# A minibinder against a Microbacterium arabinofuranosidase domain

Our target is an alpha-L-arabinofuranosidase C-terminal domain-containing protein from an unclassified Microbacterium, and what we have may be just one domain of it.

Here is the target sequence: MQHRRPEPGGPARRQTTFYPFSLTSRLGRGTARRVEIDGAPRVQSARFGDVSAVNAVATTDDAGTSVFFVNRSVSDAAELVIDLRELDAASLAVVESWMITDADYRVRPQSLEVIRHGDELRVSLPAVSWAVIRLTA

And here is the starting binder, 81 residues long: MKVKILYEEEDYKEAAKAFAEHFLFLLQMEKNRNKGNKKSTQENVDKVLNLFLDQIEKLKLDKVKDVFSEEVYEKIKEILQ

Predicted structure:
């Protein structure tokens, strides 16, 4: 029976028991990229004050790009149109898309529906959700 | 909402801030799900901070982490209270 654990503070402290952190670690690789969102409403957060309802960040590596989103709105879905033209869109495909929502207190990732229209992706983020989309050539 | 990824322009501060906000959002969701008996200790705060810093190093964002580490640390304490 394997009950011996490494000492606290050692390598075992990086145990990835959280699915969202595991997804971020696996898909967030390469160079971080700023994501511009036009039209995001502001919301009042009791914990964080006046913040944008939707926040995003991307990473680009040799194989492709991952885009991460948060929708902080407690009531409204966020309808996003992602412009792929600067990423050489003709060669990119969505290979993974995941979502985590707080609505039912589950942290396990769900598949996120992503609709492609030419050089654009369309996605709806539910209220209080996190998402990632992985694009590769 | 129109979303554009700025491939040729890099703002390390803004990218690091966005990752910190995503990390804190996910931490709050995790706390809500399985940490109903809230026991915030220094060790738990340090453990969570280390996960964040590992991600920052992977993304070559560590050149701005001194400021973010202090800010993120205080916010982790607030969430885990």
């Amino acid at each position: 029976m394997q009950h011996r654990r490494p000492e606290p503070g050692g390598p075992a402290r990086r145990q990835t028991t959280f699915y969202p952190f595991s997804l971020t670690s696996r898909l967030g690789r390469g160079t971080a990229r700023r994501v511009e969102i036009d039209g995001a409403p502001r919301v009042q957060s009791a914990r964080f004050g006046d913040v944008s309802a939707v926040n995003a960040v991307a990473t680009t590596d040799d194989a492709g790009t991952s885009v991460f989103f948060v929708n902080r709105s407690v009531s409204d879905a966020a309808e996003l149109v992602i412009d792929l033209r600067e990423l050489d869109a003709a060669s990119l495909a969505v290979v993974e898309s995941w979502m985590i929502t707080d609505a039912d207190y589950r942290v396990r990732p769900q598949s996120l529906e992503v609709i492609r229209h030419g050089d654009e992706l369309r996605v709806s983020l539910p209220a209080v959700s996190w998402a990632v989309i992985r694009l590769t050539a | 909402m129109k979303v554009k990824i700025l491939y040729e322009e890099e703002d390390y501060k803004e990218a690091a801030k966005a990752f910190a906000e995503h990390f804190l959002f996910l931490l709050q969701m995790e706390k809500n799900r399985n940490k109903g008996n809230k026991k915030s200790t220094q060790e738990n705060v340090d453990k969570v901070l280390n996960l964040f810093l590992d991600q920052i190093e992977k993304l070559k964002l560590d050149k701005v982490k001194d400021v973010f580490s202090e800010e993120v640390y205080e916010k982790i304490k607030e969430i885990l209270q």

The site has two adjoining parts. The binder's N-terminal strand pairs with the target's backbone around Glu36 and Val81, while its helices cover a surface that includes the target's Phe21, Asn55, Val70 and Trp130.

Every structure and outcome here comes from computation, with no experiment behind it. Each round makes substitutions in the best binder so far, the incumbent, and is compared with it.

## The second helix

Round 1 combines K58M and L59S, and is predicted to be neutral. The binder gives up Lys58's hydrogen bond to the target's Ser25 and Leu59's packing against the target's Arg29 and Thr59. Neither replacement finds a steady partner, though new contacts elsewhere may compensate. We keep the starting design.

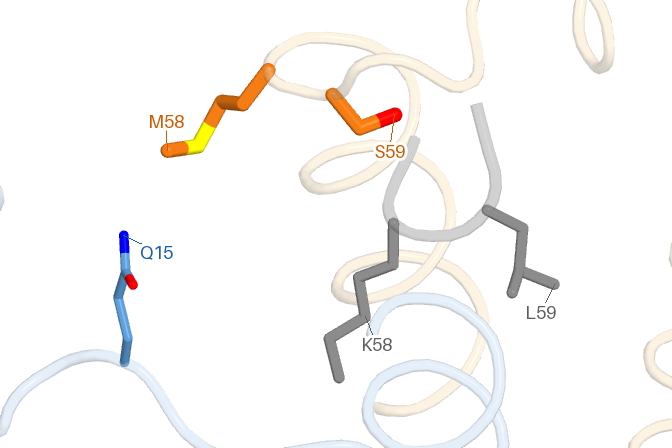
K58M and L59S near the target's Gln15, with the old binder laid onto the new pose, old side chains gray, new ones orange and target residues blue. In every panel, a dashed line is a polar contact in that particular model; the discussion ignores those that don't recur across predictions.

Round 2 tries L59Y, and predicted affinity is lower. The tyrosine leaves the target's Arg29 and Thr59 for its Ser25 and Gly28. Since serine was tolerated here, the trouble may be accommodating a large ring more than losing leucine's contacts. Leucine stays.

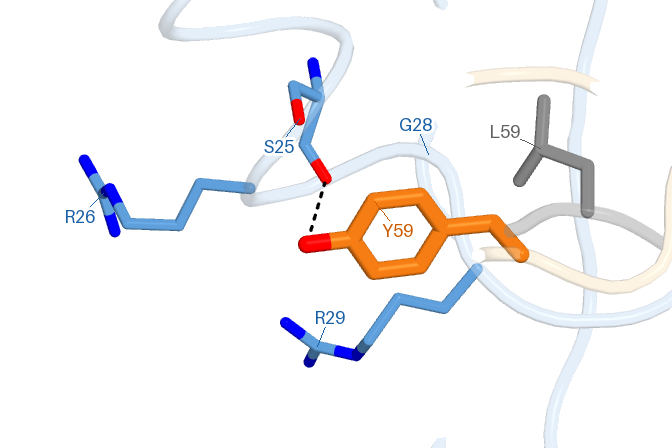
L59Y beside the target's Ser25, Gly28 and Arg29, with the old binder laid onto the new pose.

## The connecting loop and first helix

In round 3, Y7L with L26M leaves the modelled interaction about as strong as before. Leu7 keeps tyrosine's contacts with the target's Arg33 and Leu87 but misses its Thr60. Met26 sits against the target's Pro20, Phe21 and Trp130, just as leucine did, so one flexible hydrophobic side chain seems able to replace another. Neither is adopted.

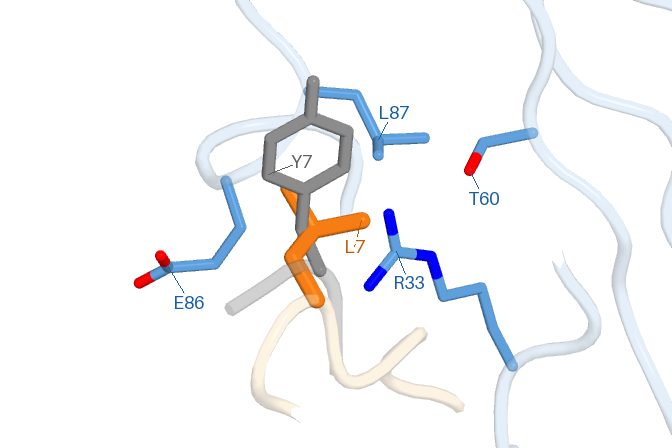
Y7L with the target's Arg33, Thr60 and Leu87.

Round 4, R33I, is predicted to be neutral. At the far end of the binder's first helix, arginine lay against the target's Tyr105, and isoleucine rests on the neighbouring Arg106 and Val107. That looks like an even trade, and the incumbent stands.

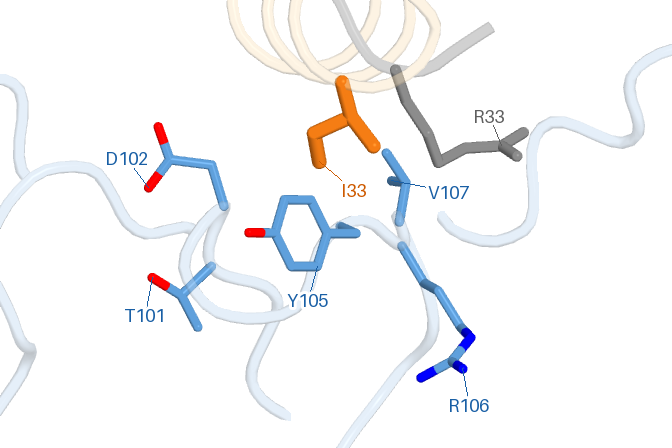
R33I beside the target's Tyr105, Arg106 and Val107.

## The N-terminal strand and its loop

Round 5 introduces E10P, and the modelled interaction gets stronger. In the loop after the binder's strand, glutamate only grazed the target's Thr31 and Arg33. Proline settles against the target's Ala32, Arg33 and Arg34, and the binder's Glu8 gains a backbone hydrogen bond with that Arg34. Proline restricts backbone motion, so it plausibly holds the loop in a shape that extends the pairing. This becomes the incumbent.

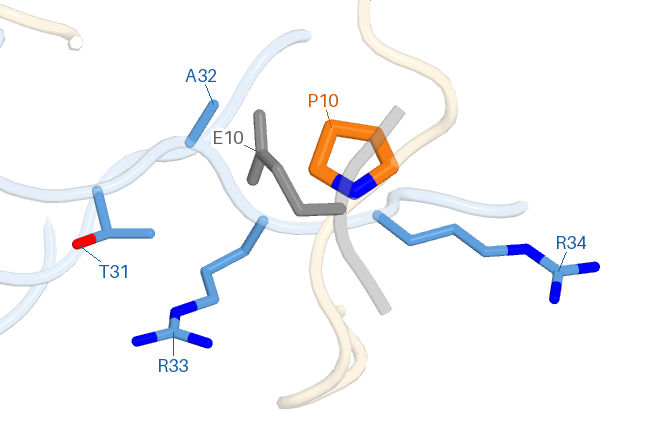
E10P with the target's Thr31, Ala32, Arg33 and Arg34.

Round 6 pairs P10E with S40M and is predicted to be deleterious. The restored glutamate loses proline's packing on the target's Ala32 through Arg34, while binder position 40 has no steady contact as either serine or methionine. Given the previous round, removing proline is the likely cause. We keep Pro10.

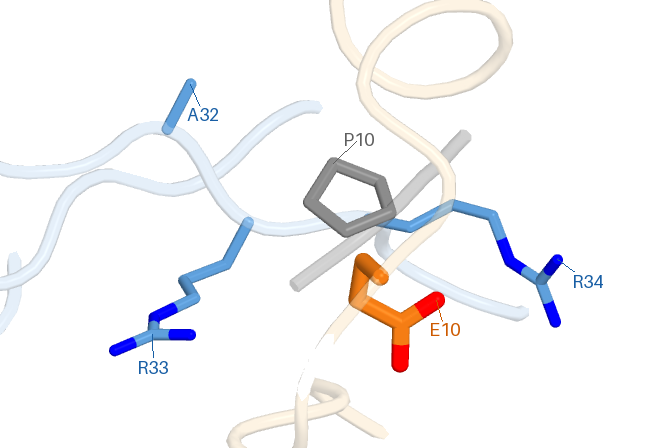
P10E beside the target's Ala32, Arg33 and Arg34.

With V3F in round 7, predicted affinity is much lower. Valine points from the binder's strand into a hydrophobic pocket formed by the target's Ile37, Phe69, Leu80 and Ile82. Phenylalanine reaches further, to the target's Val35, Val54 and Ala56, but loses Ile82, and the binder's Glu8 and Pro10 lose contacts with the target's Arg34. Perhaps the ring fits only by disturbing the strand and loop. Valine stays.

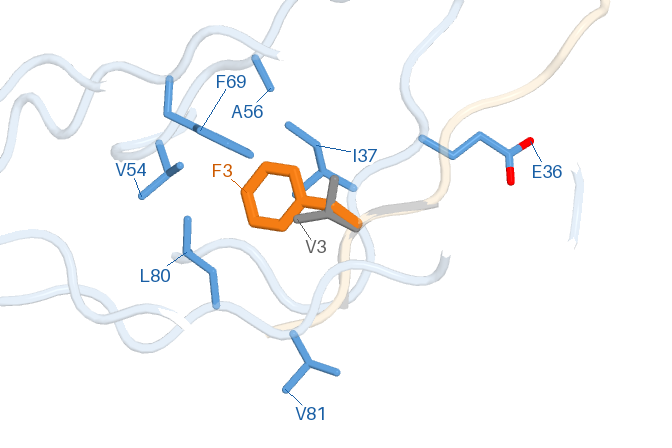
V3F among the target's Ile37, Val54, Ala56, Phe69 and Leu80.

For round 8, I5G, the prediction is essentially no change. Isoleucine packed against the target's Val67 and Leu87, whereas glycine merely brushes the surface. The binder's Leu6 picks up the contact with Leu87, which may soften the loss. We retain isoleucine.

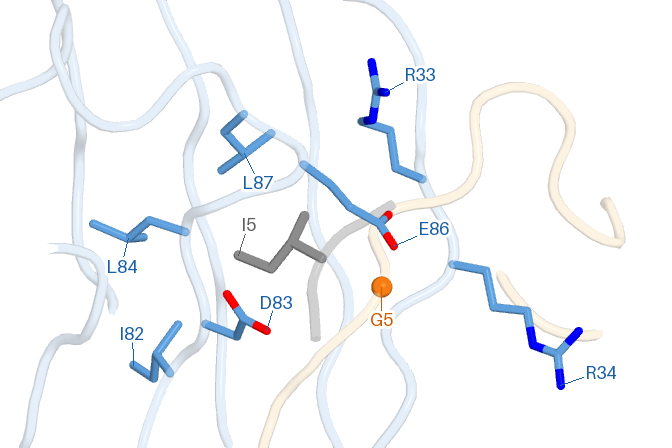
I5G near the target's Arg34, Glu86 and Leu87.

## The first helix and the strand pocket

Round 9 brings A18S and F25L together, and is predicted to be beneficial. Ala18 hardly touched the target, but serine's hydroxyl makes a hydrogen bond with the target's Asn55. Phe25 spread across the target's Val70, Arg72 and Val128 through Trp130, while leucine keeps only Val70. The new polar bond could be responsible, or relief of crowding, and we cannot separate them. Both enter the incumbent.

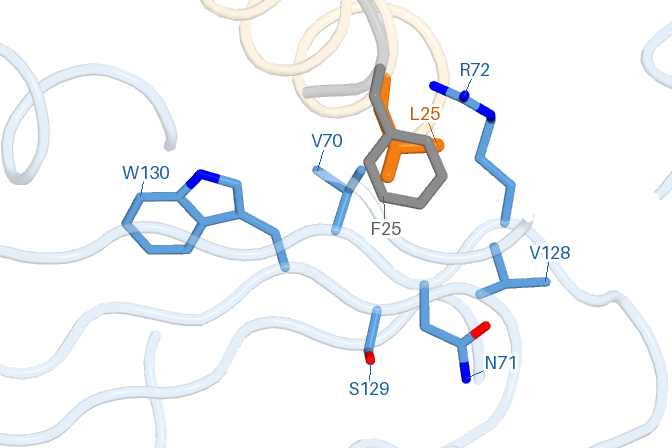
F25L with the target's Val70, Arg72, Val128, Ser129 and Trp130.

In round 10, L6F with H22N, the modelled interaction gets far weaker. Phe6 preserves leucine's contacts with the target's Arg34, Glu36 and Glu86. The binder's His22 hydrogen-bonded to the target's Asn55, including its backbone, and nestled against Ala56, Phe68, Phe69, Val70 and Trp130. Asparagine retains just Val70. That makes position 22 the suspect, though this pair cannot settle it. Both are discarded.

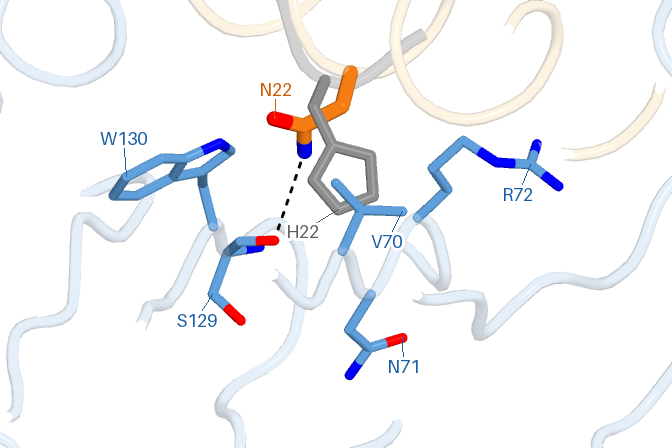
H22N near the target's Val70 and Trp130, with the old binder laid onto the new pose.

Round 11 makes V3I, which is predicted to be strongly deleterious. Isoleucine keeps the backbone hydrogen bonds to the target's Val81 and Asp83 and most of valine's packing but, like phenylalanine, loses the target's Ile82. It adds only one carbon, so I infer that this pocket has very little room to spare. The incumbent keeps valine.

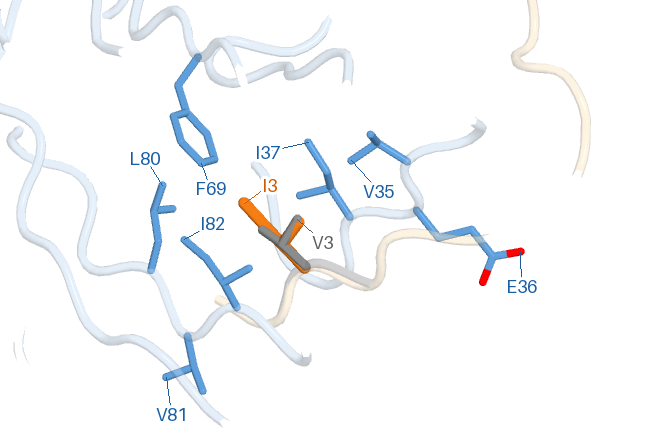
V3I among the target's Ile37, Phe69, Leu80 and Ile82.

Round 12 combines L6F and V48F, and predicted affinity falls. Phe6 again reproduces leucine's contacts. On the binder's second helix, Val48 had no steady partner, and phenylalanine now reaches the target's Phe18 and Phe21. That aromatic packing looks attractive, so the contacts do not explain the decline. Neither substitution is carried forward.

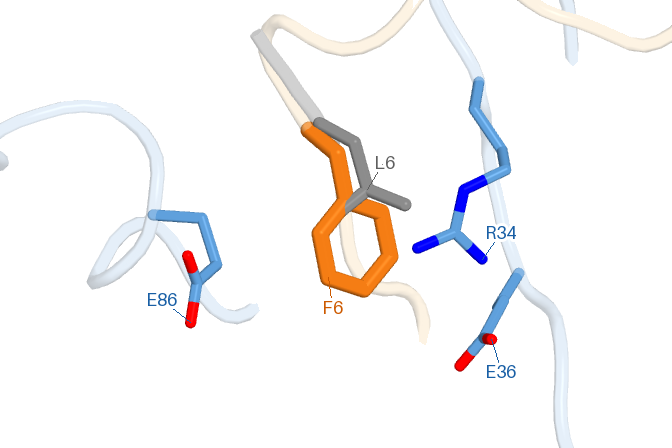
L6F with the target's Arg34, Glu36 and Glu86.

Round 13 tests H22N alone, and predicted affinity drops sharply. Once more the hydrogen bonds to the target's Asn55 vanish, and only the contact with its Val70 survives. This substitution is therefore enough to account for round 10. Asparagine can form hydrogen bonds, but apparently lacks the reach and flat ring that let histidine bond and pack at once. Histidine remains.

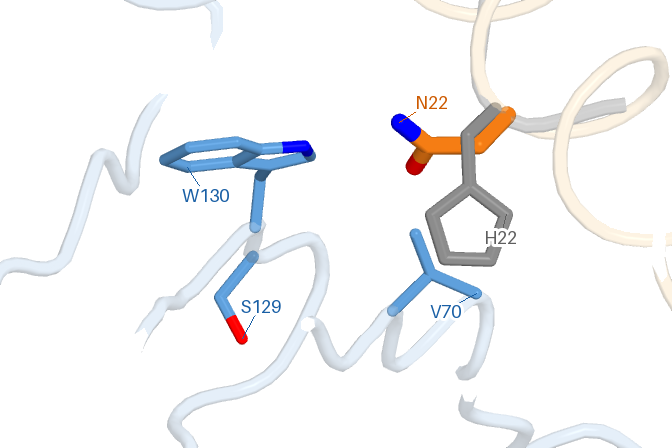
H22N near the target's Val70, Ser129 and Trp130, with the old binder laid onto the new pose.

Round 14, S18T with M29T, weakens the modelled interaction. Thr18 touches the target's Asn55 and Val57 but lacks serine's hydrogen bond. Met29 stretched across the target's Thr101, Asp102, Val107, Val128 and Ser129, while the shorter threonine scarcely reaches the surface. Either loss could matter, and threonine's branched side chain also suits a helix poorly. We keep Ser18 and Met29.

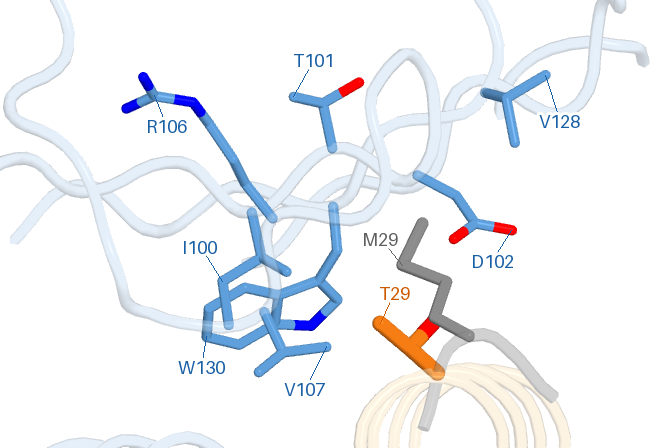
M29T near the target's Ile100, Asp102, Val107 and Val128.

## The rim of the interface

Round 15 puts M1F at the binder's N-terminus and is predicted to be deleterious. Phenylalanine keeps methionine's partners, including the target's Ile37, Val54, Ala78 and Leu80, and adds its Pro41. However, the binder's Val3 loses contact with that Leu80, so the rigid ring may unsettle its neighbour's fit. Methionine stays.

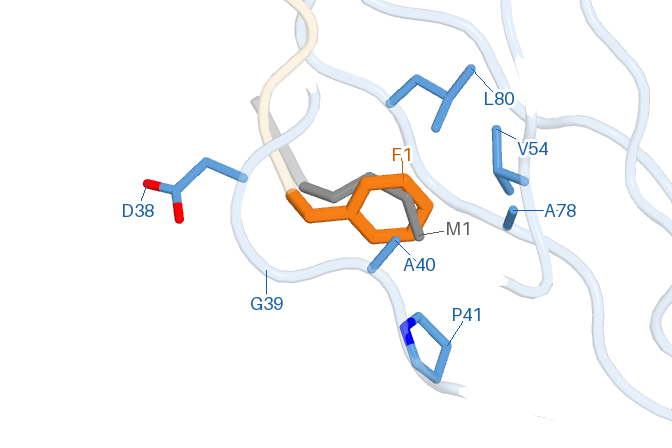
M1F among the target's Ala40, Pro41, Val54, Ala78 and Leu80.

With Y7W in round 16, predicted affinity is lower. The incumbent's tyrosine rests on the target's Thr60, while tryptophan packs against the target's Arg33 and Leu87 and makes a backbone hydrogen bond to that arginine. Leucine had those same partners in the neutral third round, so the contacts alone offer no explanation. We keep tyrosine.

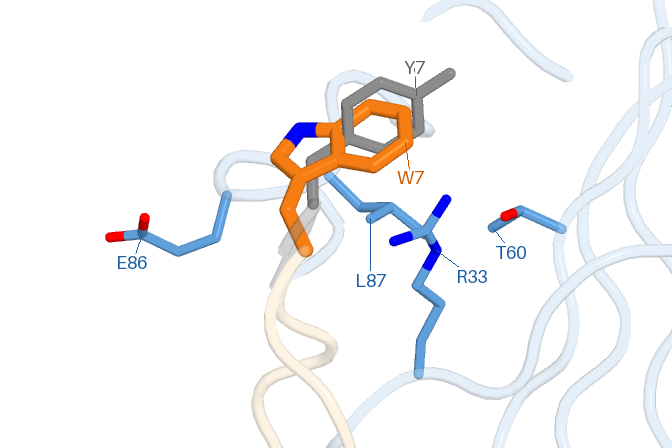
Y7W with the target's Arg33, Thr60 and Leu87.

Round 17, Q28Y, is predicted to be neutral. On the binder's first helix, glutamine hydrogen-bonded to the target's Arg47, and tyrosine makes no steady contact. That bond seems to contribute little, and the incumbent is unchanged.

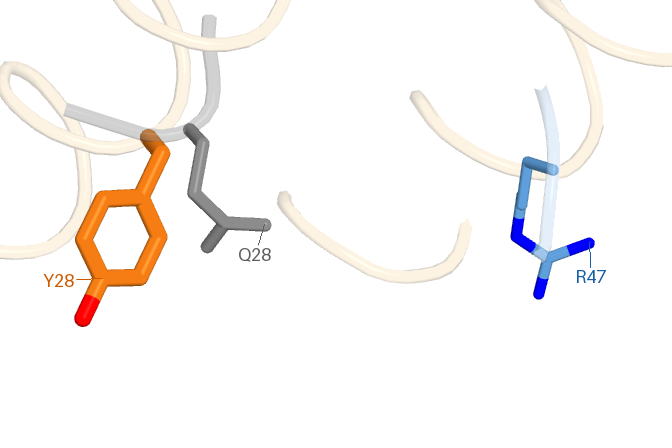
Q28Y beside the target's Arg47.

## The whole interface

The best design is the one from round 9, carrying E10P, A18S and F25L. Its predicted affinity is much higher than the starting binder's, and its interface is modelled with confidence.

Here is its sequence: MKVKILYEEPDYKEAAKSFAEHFLLLLQMEKNRNKGNKKSTQENVDKVLNLFLDQIEKLKLDKVKDVFSEEVYEKIKEILQ

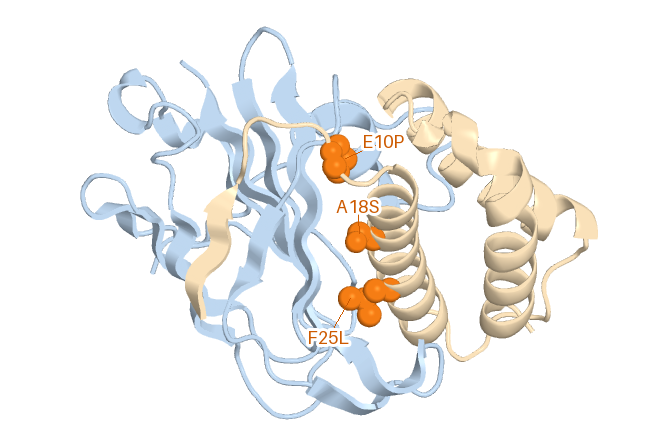
The whole final complex, with the target pale blue, the binder pale orange and side chains that differ from the start as orange spheres.

So what does this target want? The predictions favor a binder strand paired with the target's backbone, with flexible methionine at position 1 and small, hydrophobic valine at position 3, in the pocket by the target's Ile37 and Leu80. In the following loop, they favor proline at position 10, against the target's Ala32 through Arg34.

On the binder's first helix, they favor histidine at position 22, bonding to the target's Asn55 while packing among its aromatic residues. Serine at 18, leucine at 25 and long methionine at 29 complete the preferred face, although these were only tested in pairs. Binder positions 5, 28 and 33 look more forgiving.

Above all, the predictions argue against enlarging the binder's Val3 or replacing its His22 with asparagine. They also discourage new or larger aromatic rings at positions 1, 7 and 59. On this surface, a close fit appears to matter more than touching additional residues.